# Mutating a nanobody against BlaI

The target was the regulatory protein BlaI from Bacillota.

Target sequence: MAEMKMGVVESHFADIIWANEPLHSRELVKLCEKELNWNRSTTYTVLRKLCERGIFQNNGGTVSSVLSKNDFYAVQSEQFVDETFEGSLPAFIAAFTQRKGISQQEAAEIRRMIDAAAGKE

Starting nanobody, numbered sequentially along the chain: QLQLQESGPGLVKPSETLSLTCTVSGGSVSDRYSHWSWIRQPPGKGLEWIGHIDHRRRTKYNPSLKNRVTISVDTSKNQFSLKLSSVTAADTAVYYCARLNLLLGEYDSRGQGTLVTVSS

Modelled complex:
Amino acid sequence: MAEMKMGVVESHFADIIWANEPLHSRELVKLCEKELNWNRSTTYTVLRKLCERGIFQNNGGTVSSVLSKNDFYAVQSEQFVDETFEGSLPAFIAAFTQRKGISQQEAAEIRRMIDAAAGKE
Amino acid sequence: QLQLQESGPGLVKPSETLSLTCTVSGGSVSDRYSHWSWIRQPPGKGLEWIGHIDHRRRTKYNPSLKNRVTISVDTSKNQFSLKLSSVTAADTAVYYCARLNLLLGEYDSRGQGTLVTVSS
Repeated sequence: MAEMKMGVVESHFADIIWANEPLHSRELVKLCEKELNWNRSTTYTVLRKLCERGIFQNNGGTVSSVLSKNDFYAVQSEQFVDETFEGSLPAFIAAFTQRKGISQQEAAEIRRMIDAAAGKE
Repeated sequence: QLQLQESGPGLVKPSETLSLTCTVSGGSVSDRYSHWSWIRQPPGKGLEWIGHIDHRRRTKYNPSLKNRVTISVDTSKNQFSLKLSSVTAADTAVYYCARLNLLLGEYDSRGQGTLVTVSS
């Protein structure tokens, strides 16, 4: 089964769209030439592939996302925690904070986010 | 395994609301890794994404349909629904419900489609 993972090249392409959407495909070609050194044929081929998968859409030449950047990375984060920490968010937080501190401002924001998420279940 | 089936009226009058329901079997509309989607194909044209709803009832809609779209979920019946308001002849199309599998990053199930004609 294919996993929800894009190759390094495709993820750079997706980031260009997410950062600039909605945009016309001719503008996307210019950005990909500048940032990825792609010719027009390559840009349209990859765009068509990702549109057929349902990740992006090309509506009359206007390119936009169907799958948001936020949703894409949320699924990846959930899979990472499941695979590496057996689904334990506390274990992930312990490992993360062992290497990197959390400021008092960040801690307050995280507490608010946890309270909001726990109330929604 | 996962099967989707569209249902609803095939004929809708202009200015009225198009209403379709998709019944899901072999899976749950509450699945965390699914976008429950509506797609349409007008005669002689390509597929157009209408919108989707996820397990937390968050929605995203195609901006080209303006604010005419509402997608909702009924977990007790394992269904999700489309309402498209103020229809015109341009909304005549074959309508499909589909599942975008977030783990695969692709559509992996689609209904057979239902033709909806907007006509007096």

All structures and binding changes described here were predicted by a computational model rather than measured.

## Trial 1: L103N

The predicted effect of L103N, in the binder's CDR3, was unfavorable for binding. Leucine had rested against target Q79 and shared a backbone hydrogen bond with target M4. The asparagine variant could not be placed reliably on the target, so its contacts offered no explanation. The starting design remained the parent sequence.

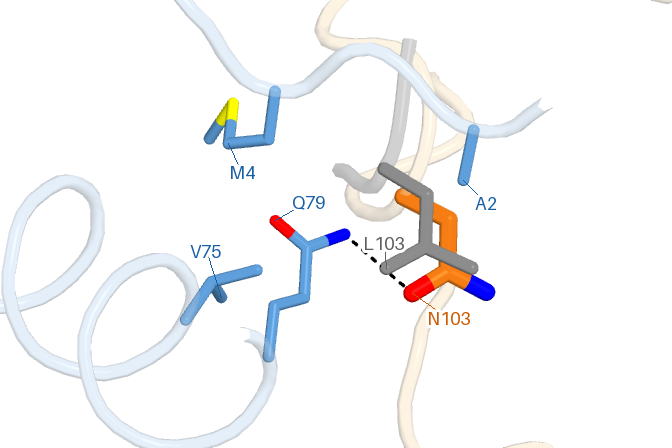
L103N is shown with the old side chain in gray, the new one in orange, and target A2, M4, V75 and Q79 in blue. Dashes in these pictures mark polar contacts in a single prediction; only those that persist from model to model count as bonds in the text.

## Trial 2: H35F

With H35F in CDR1, the nanobody was predicted to bind better than the parent sequence. Histidine had touched target D71 and hydrogen-bonded to it. Phenylalanine gave up that bond but lay against both D71 and target L67, suggesting that nonpolar contact was worth more here than the polar link.

Elsewhere, binder R32 gained packing against target E78 and a salt bridge to D82, binder N62 gained a hydrogen bond to target N59, and binder Y33 lost one to target E78. H35F was carried forward.

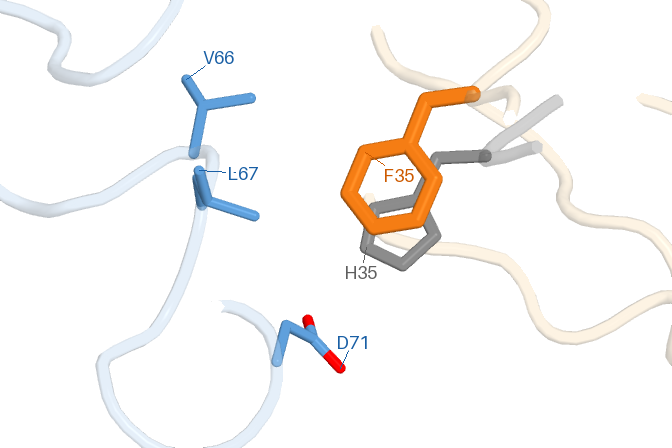
H35F is shown beside target V66, L67 and D71.

## Trial 3: F35R

If tested, F35R was expected to come out far behind the new parent sequence. It removed the ring that had covered target L67 and D71, and no dependable binding arrangement emerged. Although arginine can pair with aspartate, its flexible, charged side chain was probably a poor partner for the neighboring leucine. F35 was kept.

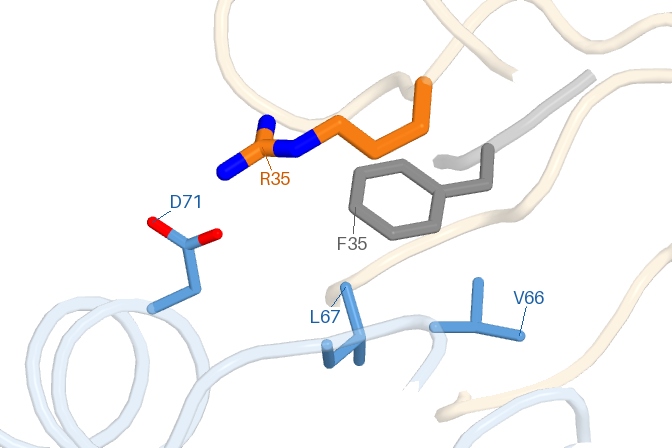
F35R is shown beside target V66, L67 and D71.

## Trial 4: R56L

The computed effect of R56L, in CDR2, was about neutral for binding. Arginine had formed a salt bridge with E121, the target's last residue, whereas leucine made no lasting contact. Chain ends are often mobile and solvated, which may explain why this bridge mattered so little. The mutation was not adopted.

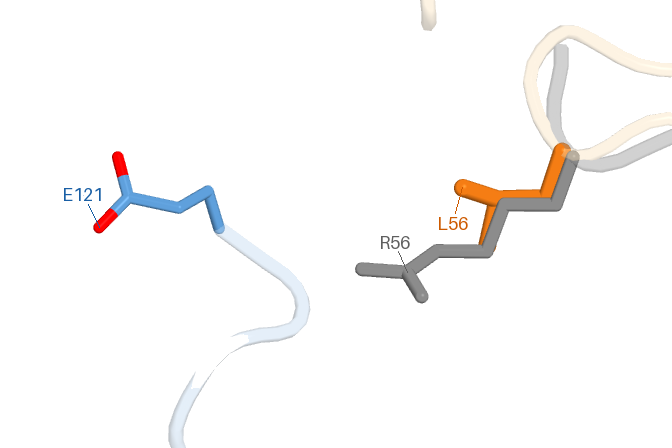
R56L is shown with target E121.

## Trial 5: Y33N

Y33N in CDR1 gave a poorer predicted binder than the parent sequence. Tyrosine had lain across target V75 and E78 and hydrogen-bonded to D82, while the shorter asparagine only grazed E78.

Binder R32 also lost its packing against target E78 and its bridge to D82, and binder N62 lost its bond to target N59. New contacts from binder S64 to target N59 and from binder L104 to target A2 apparently did not compensate. Y33 stayed.

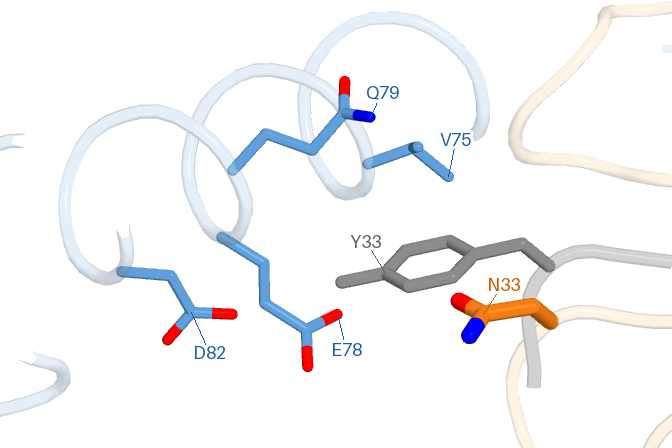
Y33N is shown with target V75, E78, Q79 and D82.

## Trial 6: Y107F

In a binding test, the CDR3 mutation Y107F would be expected to trail the parent sequence. Phenylalanine preserved the backbone hydrogen bond to target R53 and the contact with G54, but no longer packed against R53. Contacts from binder N62 to target N59 and from binder L100 to target G54 also disappeared. Since only a hydroxyl group had been removed, that group may have helped position the ring. Tyrosine was retained.

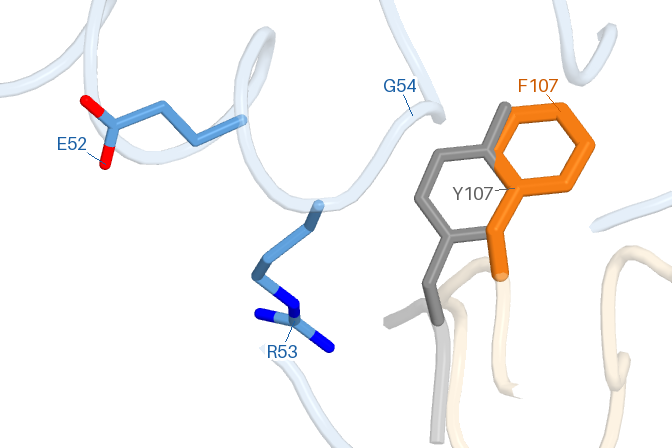
Y107F is shown near target E52, R53 and G54.

## Trial 7: L100T

The modelled effect of L100T, in CDR3, was strongly unfavorable for binding. Leucine had sat against target G54, where the absence of a side chain allows close approach. The threonine variant had no trustworthy docked structure. A shorter, more polar residue might have failed to fill that space or support the loop, but the cause remained uncertain. L100 was kept.

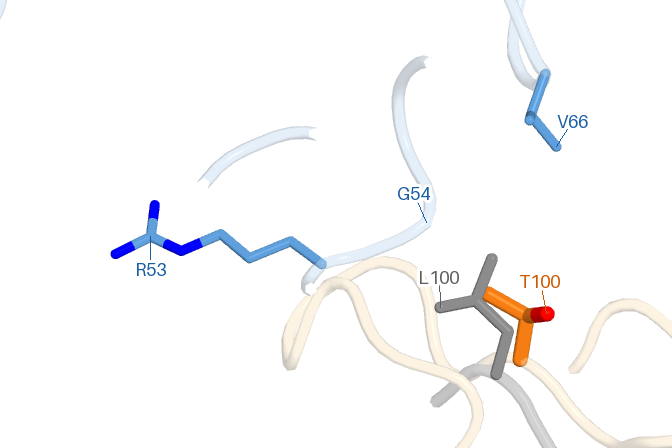
L100T is shown near target R53, G54 and V66.

## Trial 8: R32N

With R32N in CDR1, the nanobody was predicted to be a much poorer binder than the parent sequence. Arginine had leaned on target E78 and formed salt bridges with both E78 and D82. Asparagine lacks the reach and charge to do the same, a plausible cause, although the variant's placement was too uncertain to confirm it. The mutation was discarded.

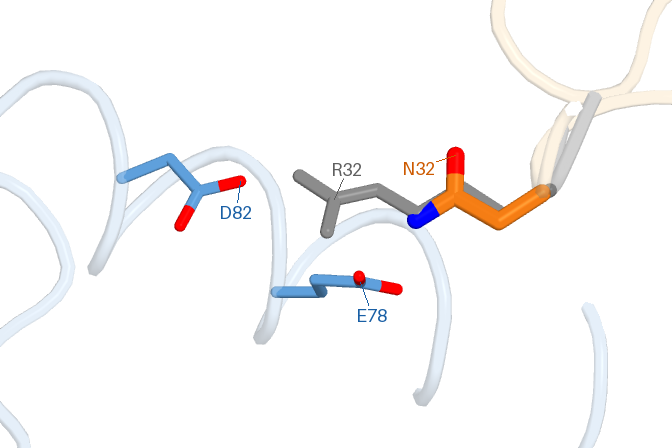
The R32N variant is laid onto the earlier design's pose, with target E78 and D82 drawn.

## Trial 9: L104N

If tested, L104N in CDR3 was expected to fall far behind the parent sequence. Both residues hydrogen-bonded to target R53 through their backbone, and the losses lay elsewhere. Binder G105 lost its bond to target R53, binder L100 left target G54, and binder N62 lost its bond to target N59. The leucine may therefore have helped shape the loop for its neighbors. It remained in place.

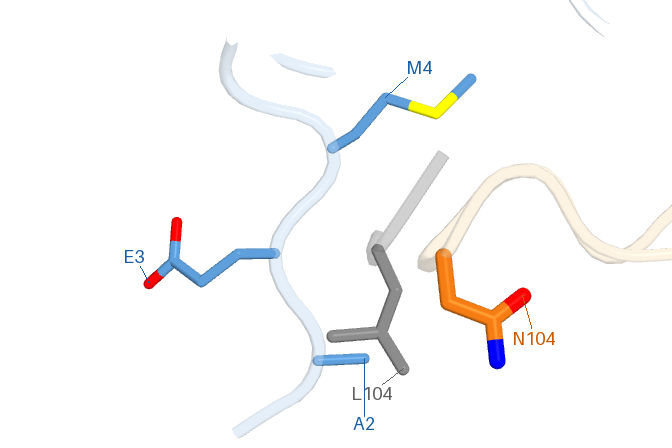
L104N is shown with target A2, E3 and M4.

## Trial 10: L103T

The predicted effect of L103T was roughly neutral for binding. The backbone hydrogen bond to target M4 gave way to packing against target A2. Neither leucine nor that bond seemed essential at this CDR3 position. Threonine's methyl group may have preserved some nonpolar character that asparagine lacked in trial 1. The parent sequence was unchanged.

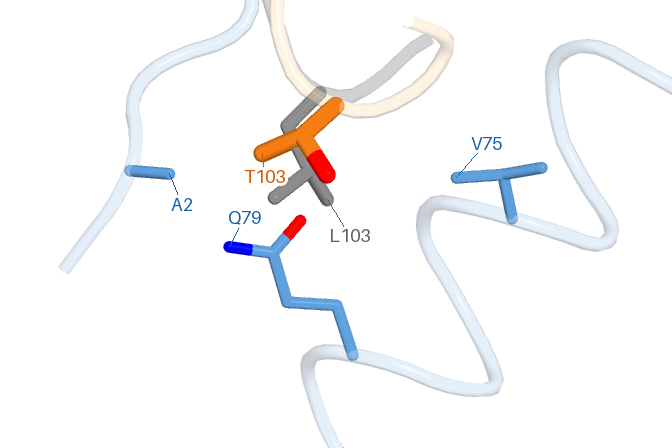
L103T is shown with target A2, V75 and Q79.

## Trial 11: R32D

R32D made the nanobody a poorer predicted binder than the parent sequence. Aspartate brought a negative charge toward acidic target E78 and D82, and no stable contact replaced the salt bridges. Binder Y33 regained its hydrogen bond to target E78, and binder S64 replaced N62 as the partner of target N59.

The penalty was smaller than for neutral asparagine, so charge repulsion could not explain the order. The loss of arginine's bridges was the likelier common cause, and R32 was retained.

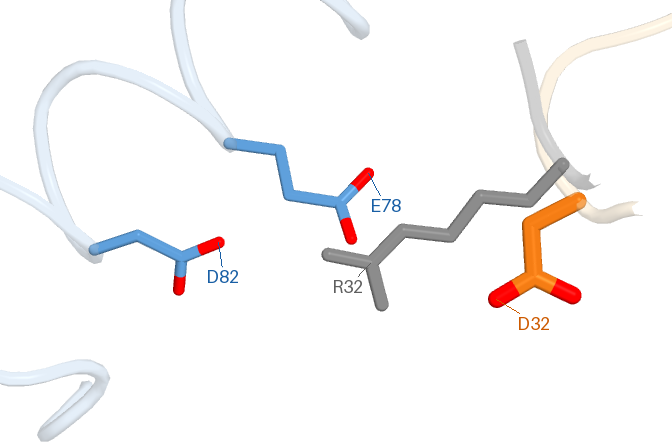
R32D is shown beside target E78 and D82.

## Trial 12: E106L

In a binding test, E106L in CDR3 would be expected to finish far below the parent sequence. Leucine still lay against target R53, as glutamate had, but binder L104 and G105 both lost their backbone hydrogen bonds to it. Glutamate's negative charge may have helped hold the arginine where the loop could reach it. The mutation was dropped.

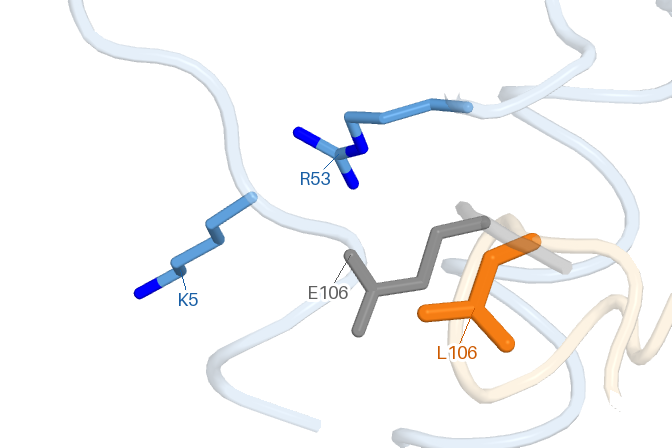
E106L is shown beside target K5 and R53.

## Trial 13: Y107W

The computed effect of Y107W was unfavorable for binding. Tryptophan kept contact with target G54 but lost both the packing and the backbone hydrogen bond with R53. The bond from binder N62 to target N59 also went. Together with Y107F, this suggested that an aromatic ring alone was insufficient and that tyrosine's particular shape and polarity suited the site. Y107 stayed.

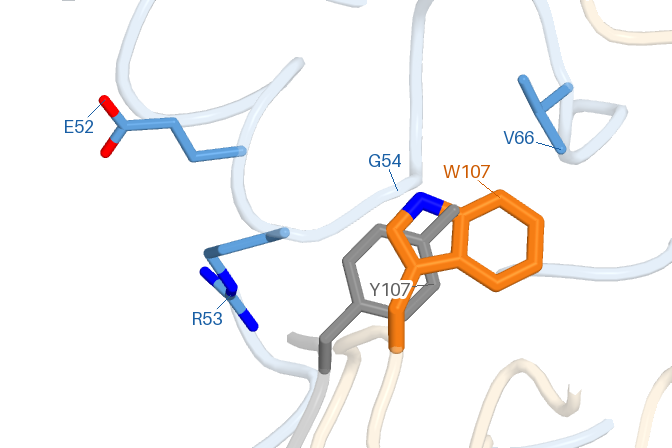
Y107W is shown near target E52, R53, G54 and V66.

## Trial 14: Y33G

With Y33G, the nanobody was predicted to bind far more poorly than the parent sequence. Glycine preserved none of tyrosine's contacts with target V75, E78 and D82. Binder R32 also lost its bridge to target D82, and binder G105 its bond to target R53. The penalty exceeded that of Y33N, plausibly because removing the whole side chain also loosened CDR1. Tyrosine was again kept.

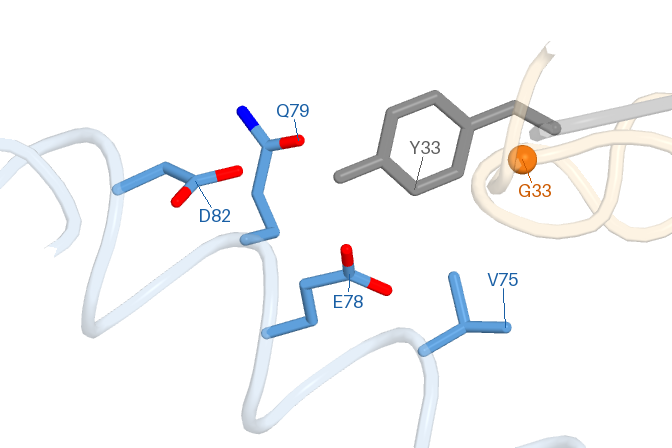
Y33G is shown with target V75, E78, Q79 and D82.

## Trial 15: E106G

If tested, E106G was expected to lag far behind the parent sequence. Glycine only brushed target R53, against which glutamate had packed. Binder L104 lost its bond to R53, and contacts from binder Y33 to target V75 and from binder N62 to target N59 vanished. With both leucine and glycine faring badly, the position seemed to need glutamate's charge or polarity as well as its length. E106 was retained.

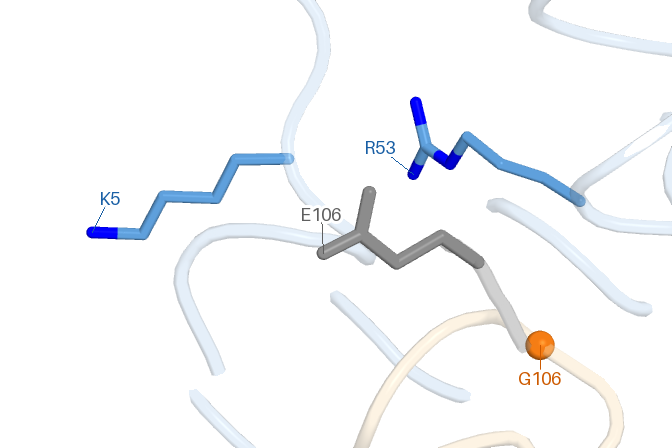
E106G is shown beside target K5 and R53.

## Trial 16: G105L

The predicted effect of G105L, in CDR3, was favorable for binding. Glycine had offered only a backbone hydrogen bond to target R53. Leucine kept that bond and added packing against target K5, M6, I55 and F72. It appeared to fill a largely hydrophobic patch that glycine had left uncovered. G105L was carried forward.

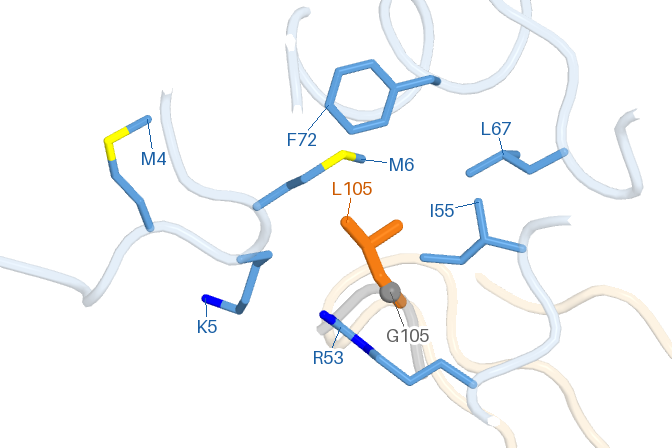
G105L is shown among target M4, K5, M6, R53, I55, L67 and F72.

## H35F+G105L

The best design overall was H35F+G105L. It was predicted to bind far better than the starting nanobody, with moderate confidence in the modelled interface.

Final sequence: QLQLQESGPGLVKPSETLSLTCTVSGGSVSDRYSFWSWIRQPPGKGLEWIGHIDHRRRTKYNPSLKNRVTISVDTSKNQFSLKLSSVTAADTAVYYCARLNLLLLEYDSRGQGTLVTVSS

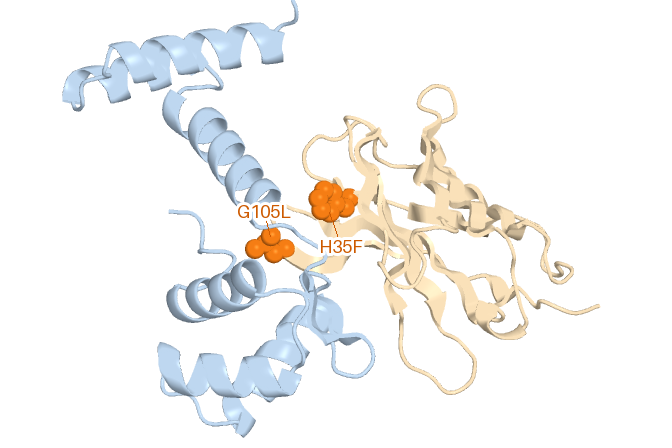
The whole final complex is shown with the target in pale blue, the binder in pale orange, and the H35F+G105L side chains as orange spheres.

Along the BlaI surface from L67 to D82, the predictions favored aromatic packing combined with positive charge. Binder F35 covered target L67 and D71, binder Y33 spanned target V75, E78 and D82, and binder R32 paired with target D82. In CDR3, they favored leucine at 105 for the target's hydrophobic patch, with binder L100, L104, E106 and Y107 maintaining the packing and backbone bonds around target R53 and G54.

Binder W49, H52 and L102 added packing, R58 a salt bridge, and K60 and N62 hydrogen bonds, but no alternatives were tried there. Position 56 tolerated leucine, and position 103 tolerated threonine but not asparagine.

The predictions disfavored arginine at binder position 35, small residues at 32 or 33, polar replacements at 100 or 104, leucine or glycine at 106, and phenylalanine or tryptophan at 107. They favored adding nonpolar contact where BlaI offered hydrophobic side chains, while preserving the backbone hydrogen bonds to target R53.